Q: The target is thioredoxin from Comamonas: MNSDQAPVGVVCLCAAWCGVCRQYAPEFEALKARFPQVRFDWVDVEDEEEVVGDVDVETFPTLLIGQGSKALFLGPLLPQIKVLERLLTSLLAGESGGTAVSEEADALWQRVCKKWQ

The starting antibody Fv, with heavy chain (HC) and light chain (LC) each numbered sequentially, is: VH: DVQLQESGPSLVKPSQTLSLTCSVTGDLIEYYIWSWIRKFPGNRLEYMGYVDMLGDTSYNPSLKSRISITRDTSKNQYYLDLNSVTTEDTATYYCANIFRGYWGQGTLVTVSA VL: DIVLTQSPATLSVTPGNSVSLSCRASQSIKNNLHWYQQKSHESPRLLIKYASRRESGIPSRFRGRGRGTRFRLSINSVETEDFGMYFCQQKGRGLFTFGGGTKLEIK

The predicted pose of the binder on its target:
Amino acid sequence: MNSDQAPVGVVCLCAAWCGVCRQYAPEFEALKARFPQVRFDWVDVEDEEEVVGDVDVETFPTLLIGQGSKALFLGPLLPQIKVLERLLTSLLAGESGGTAVSEEADALWQRVCKKWQ
Amino acid sequence: DVQLQESGPSLVKPSQTLSLTCSVTGDLIEYYIWSWIRKFPGNRLEYMGYVDMLGDTSYNPSLKSRISITRDTSKNQYYLDLNSVTTEDTATYYCANIFRGYWGQGTLVTVSA
Amino acid sequence: DIVLTQSPATLSVTPGNSVSLSCRASQSIKNNLHWYQQKSHESPRLLIKYASRRESGIPSRFRGRGRGTRFRLSINSVETEDFGMYFCQQKGRGLFTFGGGTKLEIK
Repeated sequence: MNSDQAPVGVVCLCAAWCGVCRQYAPEFEALKARFPQVRFDWVDVEDEEEVVGDVDVETFPTLLIGQGSKALFLGPLLPQIKVLERLLTSLLAGESGGTAVSEEADALWQRVCKKWQ
Repeated sequence: DVQLQESGPSLVKPSQTLSLTCSVTGDLIEYYIWSWIRKFPGNRLEYMGYVDMLGDTSYNPSLKSRISITRDTSKNQYYLDLNSVTTEDTATYYCANIFRGYWGQGTLVTVSA
Repeated sequence: DIVLTQSPATLSVTPGNSVSLSCRASQSIKNNLHWYQQKSHESPRLLIKYASRRESGIPSRFRGRGRGTRFRLSINSVETEDFGMYFCQQKGRGLFTFGGGTKLEIK
């Protein structure tokens, strides 16, 4: 029995001045309703610099997905919400996100988890 | 490796449209914000505008009536059109991803009769 | 419009000495201030982003600091390769502007 797995979390790293982010936000919120076991959070990279730290957020949207103490994915996605939905579904099934995860991503994930406490 | 390369005419006559192409290799342009910047003969840099991940644009207000930035994701290129140029538009033009610090080599465009 | 004012316009220095370059914003831009170097006939090179974070490959003699409206770029023990133009640039709230530049030249 594995019912005690840590929940998966999804964080969108964006900026309020960016039109892509403003259009993405309602779709991100709607996606949240379809994954009630997953925690969703929105981080404005200009307002939450302590969370973002030294991580380069070079484009929007940039997604961070993690579970427990580990990041599962950090990277840019195309701004269509179905791209995130497919990635999240794959990661929940235990598959790779196709991109190697770095120590930087783990550290960012841990700062996000601290924020949530 | 991400590389950007400007191409287009080096001489444009007053009142014509200056048109430049930026060819990008090493990244897909639909993931990032892509900019045009120019440097005037006196070494002043001016940010001209950008095209974003949805193809939407934002322009320097001083240029807004004359500037158009577009892209073609199938060619991995984006473009600058600057209408109704004058000799004061003589500058070195750069394409860039300023968030990642990648710049083209620059292309000098002279506006002269 | 956010105006970035750089001073001095020209700074003459003997290699080995240290310098500090100033950039002042007309209103707060938090830490969204970035420093570029441009040598003759080269493209601008990003040195420092978000006021204090060196880009990969930038020597530790370059150090940025500041927040809000006042920012400085320090170069400890200037080397001959450091001469050229230095620009500050801001991206705060999507308002992208450059300062007027400081020319660093040999004394």

A: Every structure and binding effect here is computed, not measured.

Q: What is the expected outcome of HC M53F with LC Y50M, relative to the start?

A: Predicted binding is much impaired, so neither edit stays. HC Met53 in CDR-H2 rests against target Val20, Phe60 and Pro79, while LC Tyr50 only grazes target Val57. The candidate has no reliable pose. A bulky aromatic ring may crowd the methionine's site, but either edit could be responsible.

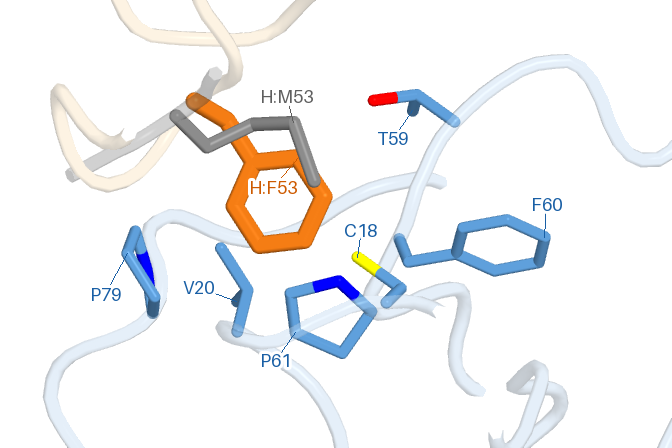
HC M53F is overlaid on the earlier pose near target Val20, Phe60 and Pro79, with the old side chain gray, the new one orange and target residues blue. Each close-up shows one of several predicted models, with close polar atoms joined by dashes; a bond that most other predictions lack is treated as absent in the text.

Q: How does HC D56L rank against the running best, still the start?

A: It appears stronger in the prediction and becomes the running best. HC Asp56 in CDR-H2 hardly reaches target Gln23, whereas leucine lies against both Gly19 and Gln23, probably covering more of that helix. HC Asp52 also gains a hydrogen bond to the target Val20 backbone, though HC Tyr31 loses target Leu77.

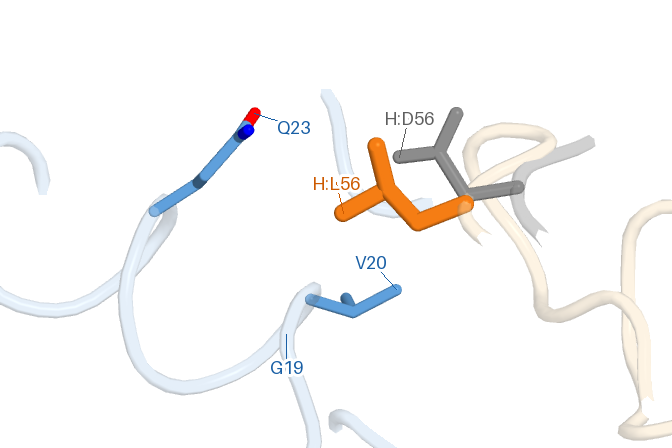
HC D56L is shown with target Gly19, Val20 and Gln23.

Q: Would you keep or drop LC K30R with LC R93E?

A: Drop them; predicted binding suffers badly. LC Lys30 hydrogen-bonds to the backbone of target Glu46, and LC Arg93 bonds to that residue through its own backbone. No dependable pose emerges afterward. Glutamate may be repelled by target Glu46 and Asp47, although its effect isn't isolated.

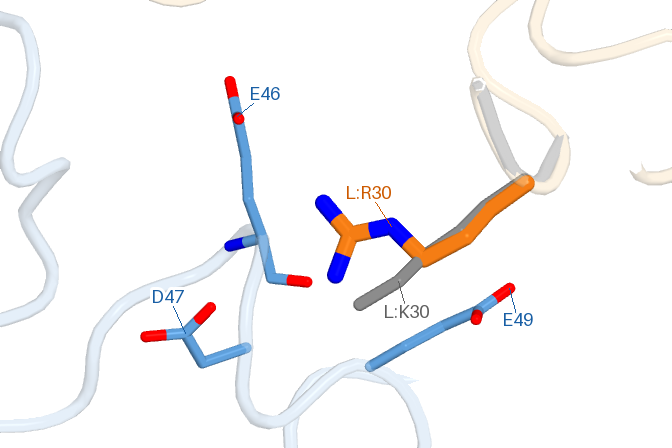
LC K30R is overlaid on the earlier pose beside target Glu46, Asp47 and Glu49.

Q: Does HC L54V with HC F99S sacrifice predicted binding strength?

A: Yes, a great deal in the prediction, so both are dropped. HC Leu54 contacts target Val20, Gln23 and Pro79, and HC Phe99 in CDR-H3 lies against target Trp17 and Glu58. The candidate cannot be placed confidently. Shrinking both side chains plausibly removes too much nonpolar packing.

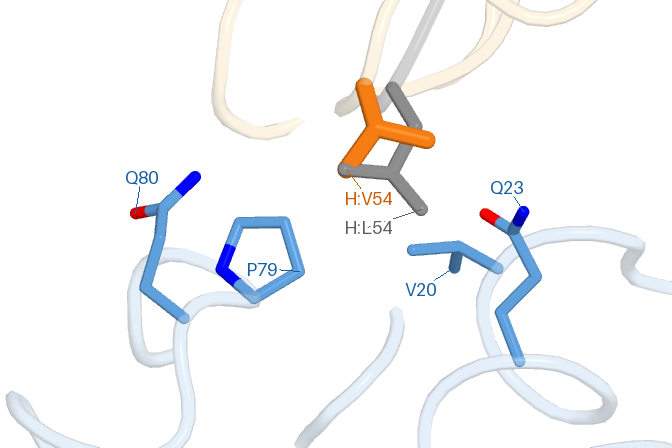
HC L54V is shown with target Val20, Gln23 and Pro79.

Q: Is LC F96M expected to improve, impair or maintain binding?

A: It is expected to impair binding severely and is dropped. Like phenylalanine, methionine at this CDR-L3 position touches target Trp17, but it may fit the indole less well than a flat ring. LC Asn32 gains a hydrogen bond to target Glu46, while HC Asp52 loses its bond to target Val20 and HC Leu56 loses target Gln23.

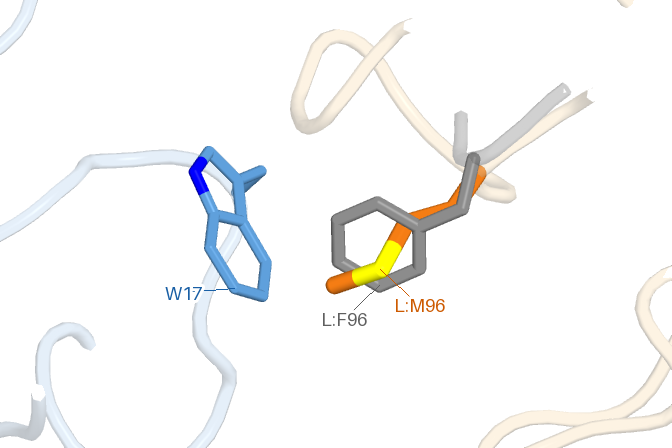
LC F96M is shown with target Trp17.

Q: What outcome is expected for LC G92F?

A: Computed binding is improved, making this the running best. LC Gly92 in CDR-L3 scarcely touches target Glu46, while phenylalanine packs against it, presumably filling unused space. Salt bridges also appear from LC Lys49 to target Glu58 and from LC Arg93 to target Asp47.

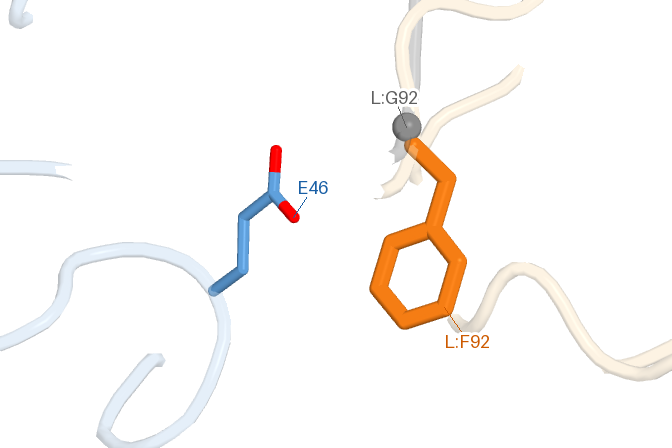
LC G92F is shown with target Glu46.

Q: Which is predicted to bind more strongly, HC D52L or the running best?

A: The running best, by a wide predicted margin. HC Asp52 sits against target Val20, and leucine yields no trustworthy pose. That neighbor is hydrophobic, but its backbone can hydrogen-bond to aspartate, as seen earlier. Leucine offers no such bond and may be too bulky.

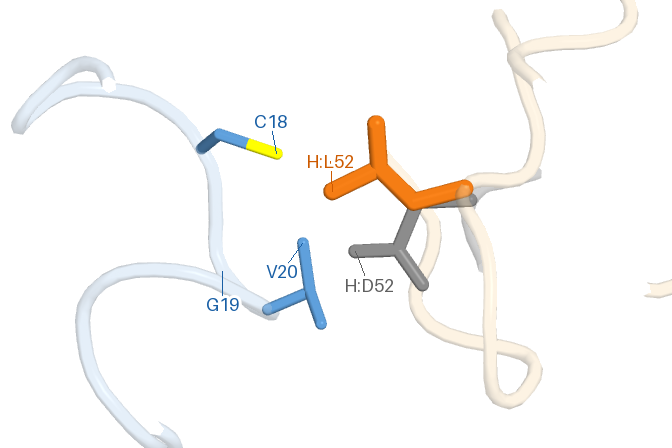
HC D52L is overlaid on the earlier pose near target Cys18, Gly19 and Val20.

Q: Is HC R100K with LC R53F one to keep or drop?

A: Drop it; modelled binding suffers. HC Lys100 retains arginine's packing and salt bridge with target Glu58. LC Phe53 still touches target Asp54 but lacks arginine's hydrogen bond to the target Gly53 backbone, and LC Lys30 loses target Glu49. Removing a positive charge near acidic residues may hurt, though neither edit is tested alone.

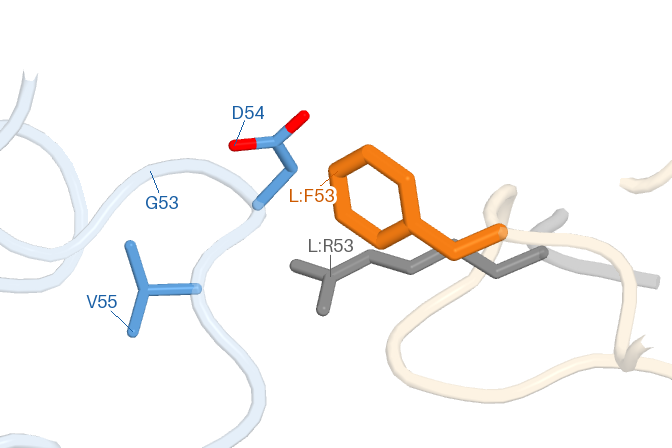
LC R53F is shown with target Gly53, Asp54 and Val55.

Q: Does HC F99N give up modelled binding strength?

A: Yes, predicted strength falls sharply, so HC Phe99 stays. Asparagine still touches target Glu58 and adds a hydrogen bond to its backbone, but loses target Trp17. The polar bond apparently cannot replace aromatic packing.

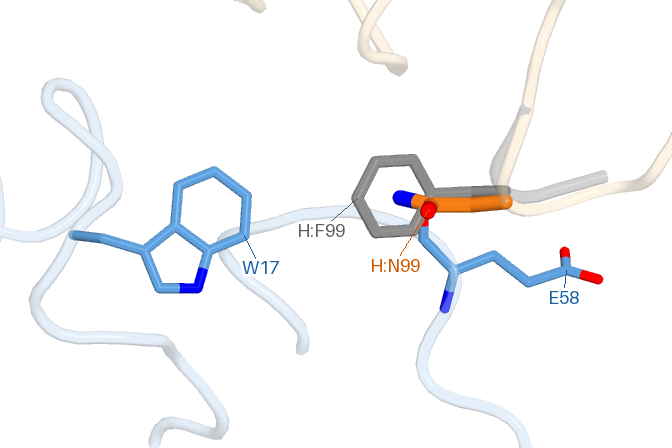
HC F99N is shown with target Trp17 and Glu58.

Q: Is HC I33F with HC L56D predicted to improve, impair or maintain binding?

A: The pair is predicted to improve binding, and this candidate becomes the running best. HC Ile33 in CDR-H1 contacts only target Trp17, while phenylalanine also reaches Cys18 and Phe60. The restored HC Asp56 trades packing on target Gly19 for a hydrogen bond to Gln23, and HC Tyr31 regains target Leu77. Since leucine was favored earlier, the new ring plausibly drives the gain, but it isn't isolated.

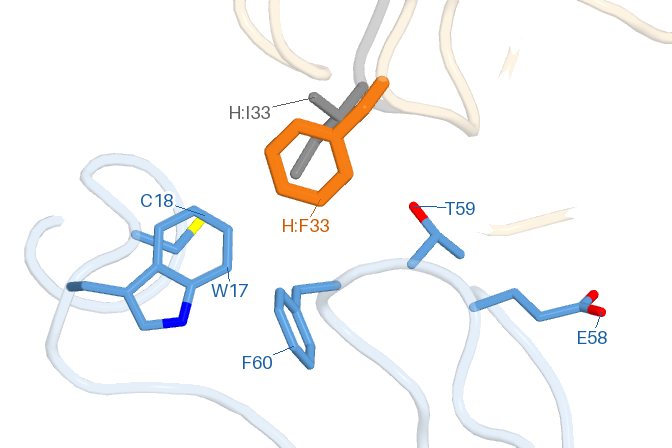
HC I33F is shown with target Trp17, Cys18 and Phe60.

Q: What do you expect from LC Y50N?

A: Expected binding is comparable, and the running best stands. LC Tyr50 in CDR-L2 merely brushes target Asp56 and Val57, and asparagine makes no lasting contact. LC Arg53 gains a salt bridge to target Asp56. The tyrosine seems to contribute little.

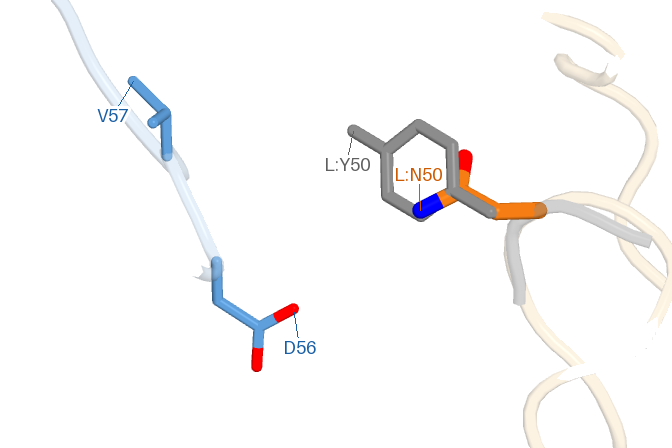
LC Y50N is shown with target Asp56 and Val57.

Q: How does HC F33V with HC D52R rank against the running best?

A: The running best is predicted to bind far more strongly. HC Phe33 covers target Trp17, Cys18 and Phe60, with HC Asp52 against target Val20. The candidate has no convincing pose. Valine may leave a gap and arginine may crowd the helix, but their effects can't be separated.

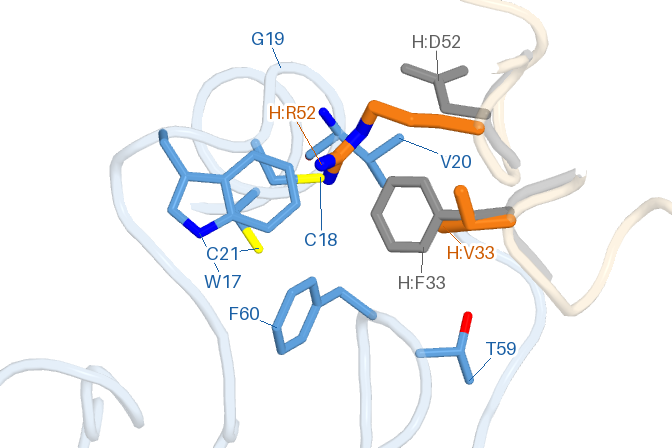
HC F33V and HC D52R are overlaid on the earlier pose near target Trp17, Cys18, Val20 and Phe60.

Q: Would you keep LC G94L or drop it?

A: Drop it; expected binding suffers greatly. LC Gly94 skims target Trp17, and leucine finds no stable contact. LC Lys49 loses its salt bridge to target Glu58, while LC Lys30 gains one to target Asp47. The contacts don't explain so large a loss; perhaps CDR-L3 needs glycine's flexibility.

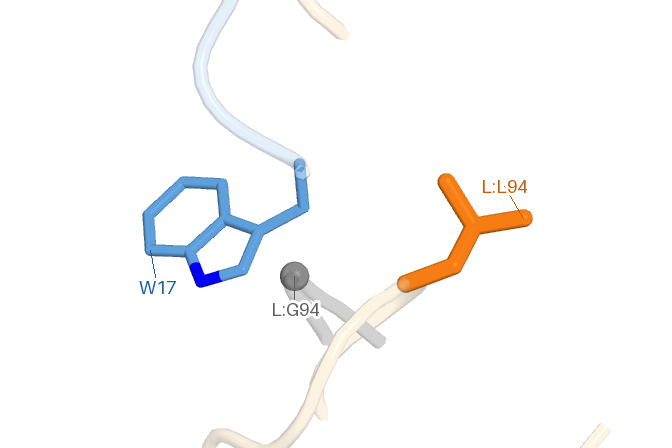
LC G94L is shown with target Trp17.

Q: Does LC F96Q cost any computed binding strength?

A: Yes, predicted strength declines, so LC Phe96 stays. Glutamine loses the packing on target Trp17, though LC Arg53 gains a salt bridge to target Asp56. Both replacements here suggest a preference for the ring, but the contacts don't explain why methionine fares worse.

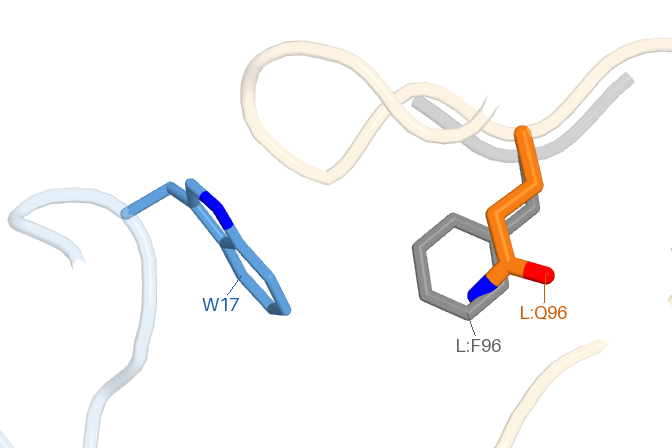
LC F96Q is shown with target Trp17.

Q: Is HC M53P expected to improve, impair or maintain binding?

A: It is expected to improve binding and becomes the running best. Methionine touches target Val20, Phe60 and Pro79, and proline keeps only Pro79. HC Asp52 regains its hydrogen bond to the target Val20 backbone, and HC Phe33 shifts from target Trp17 to Thr59. Proline may stiffen CDR-H2 in a favorable shape.

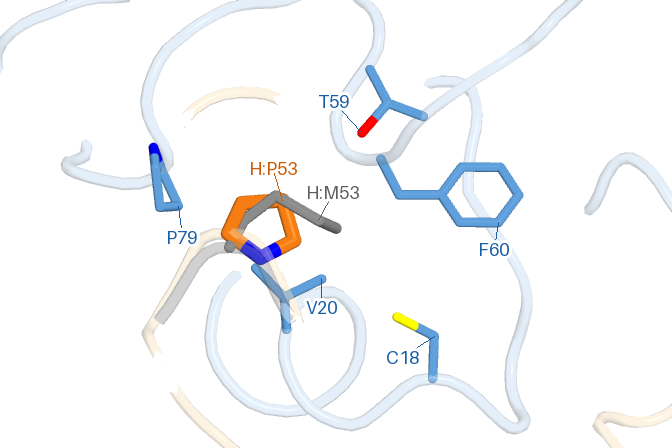
HC M53P is shown with target Val20, Phe60 and Pro79.

Q: Which design is best overall?

A: The one carrying HC I33F, HC M53P and LC G92F, with HC Asp56 as at the start. It has a confidently modelled interface and is predicted to bind far better than the starting design.

Its sequence is: VH: DVQLQESGPSLVKPSQTLSLTCSVTGDLIEYYFWSWIRKFPGNRLEYMGYVDPLGDTSYNPSLKSRISITRDTSKNQYYLDLNSVTTEDTATYYCANIFRGYWGQGTLVTVSA VL: DIVLTQSPATLSVTPGNSVSLSCRASQSIKNNLHWYQQKSHESPRLLIKYASRRESGIPSRFRGRGRGTRFRLSINSVETEDFGMYFCQQKFRGLFTFGGGTKLEIK

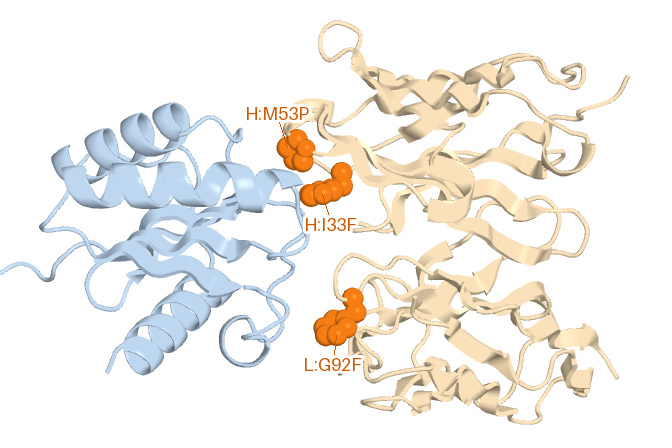
The final complex shows the target in pale blue, the binder in pale orange and side chains that differ from the start as orange spheres.

Q: What does this target want from a binder?

A: The predictions favor aromatic rings on its nonpolar patch: HC Phe99 and LC Phe96 on target Trp17, and HC Phe33 against target Cys18, Thr59 and Phe60. HC Tyr31 covers target Pro76 through Leu78. Around target Val20 and Pro79, they favor a small polar HC Asp52 and a compact HC Pro53, alongside the nonpolar HC Leu54.

The target's acidic stretches are met by positive side chains: LC Lys30, Arg67 and Arg93 around target Glu46, Asp47 and Glu49, and LC Arg53, LC Lys49 and HC Arg100 at target Asp54, Asp56 and Glu58. LC Phe92 adds favorable packing on target Glu46.

The predictions discourage replacing the rings on target Trp17 or enlarging HC Asp52 or LC Gly94. Removing positive charge opposite the acidic stretches also looks unfavorable, though that evidence comes only from paired edits.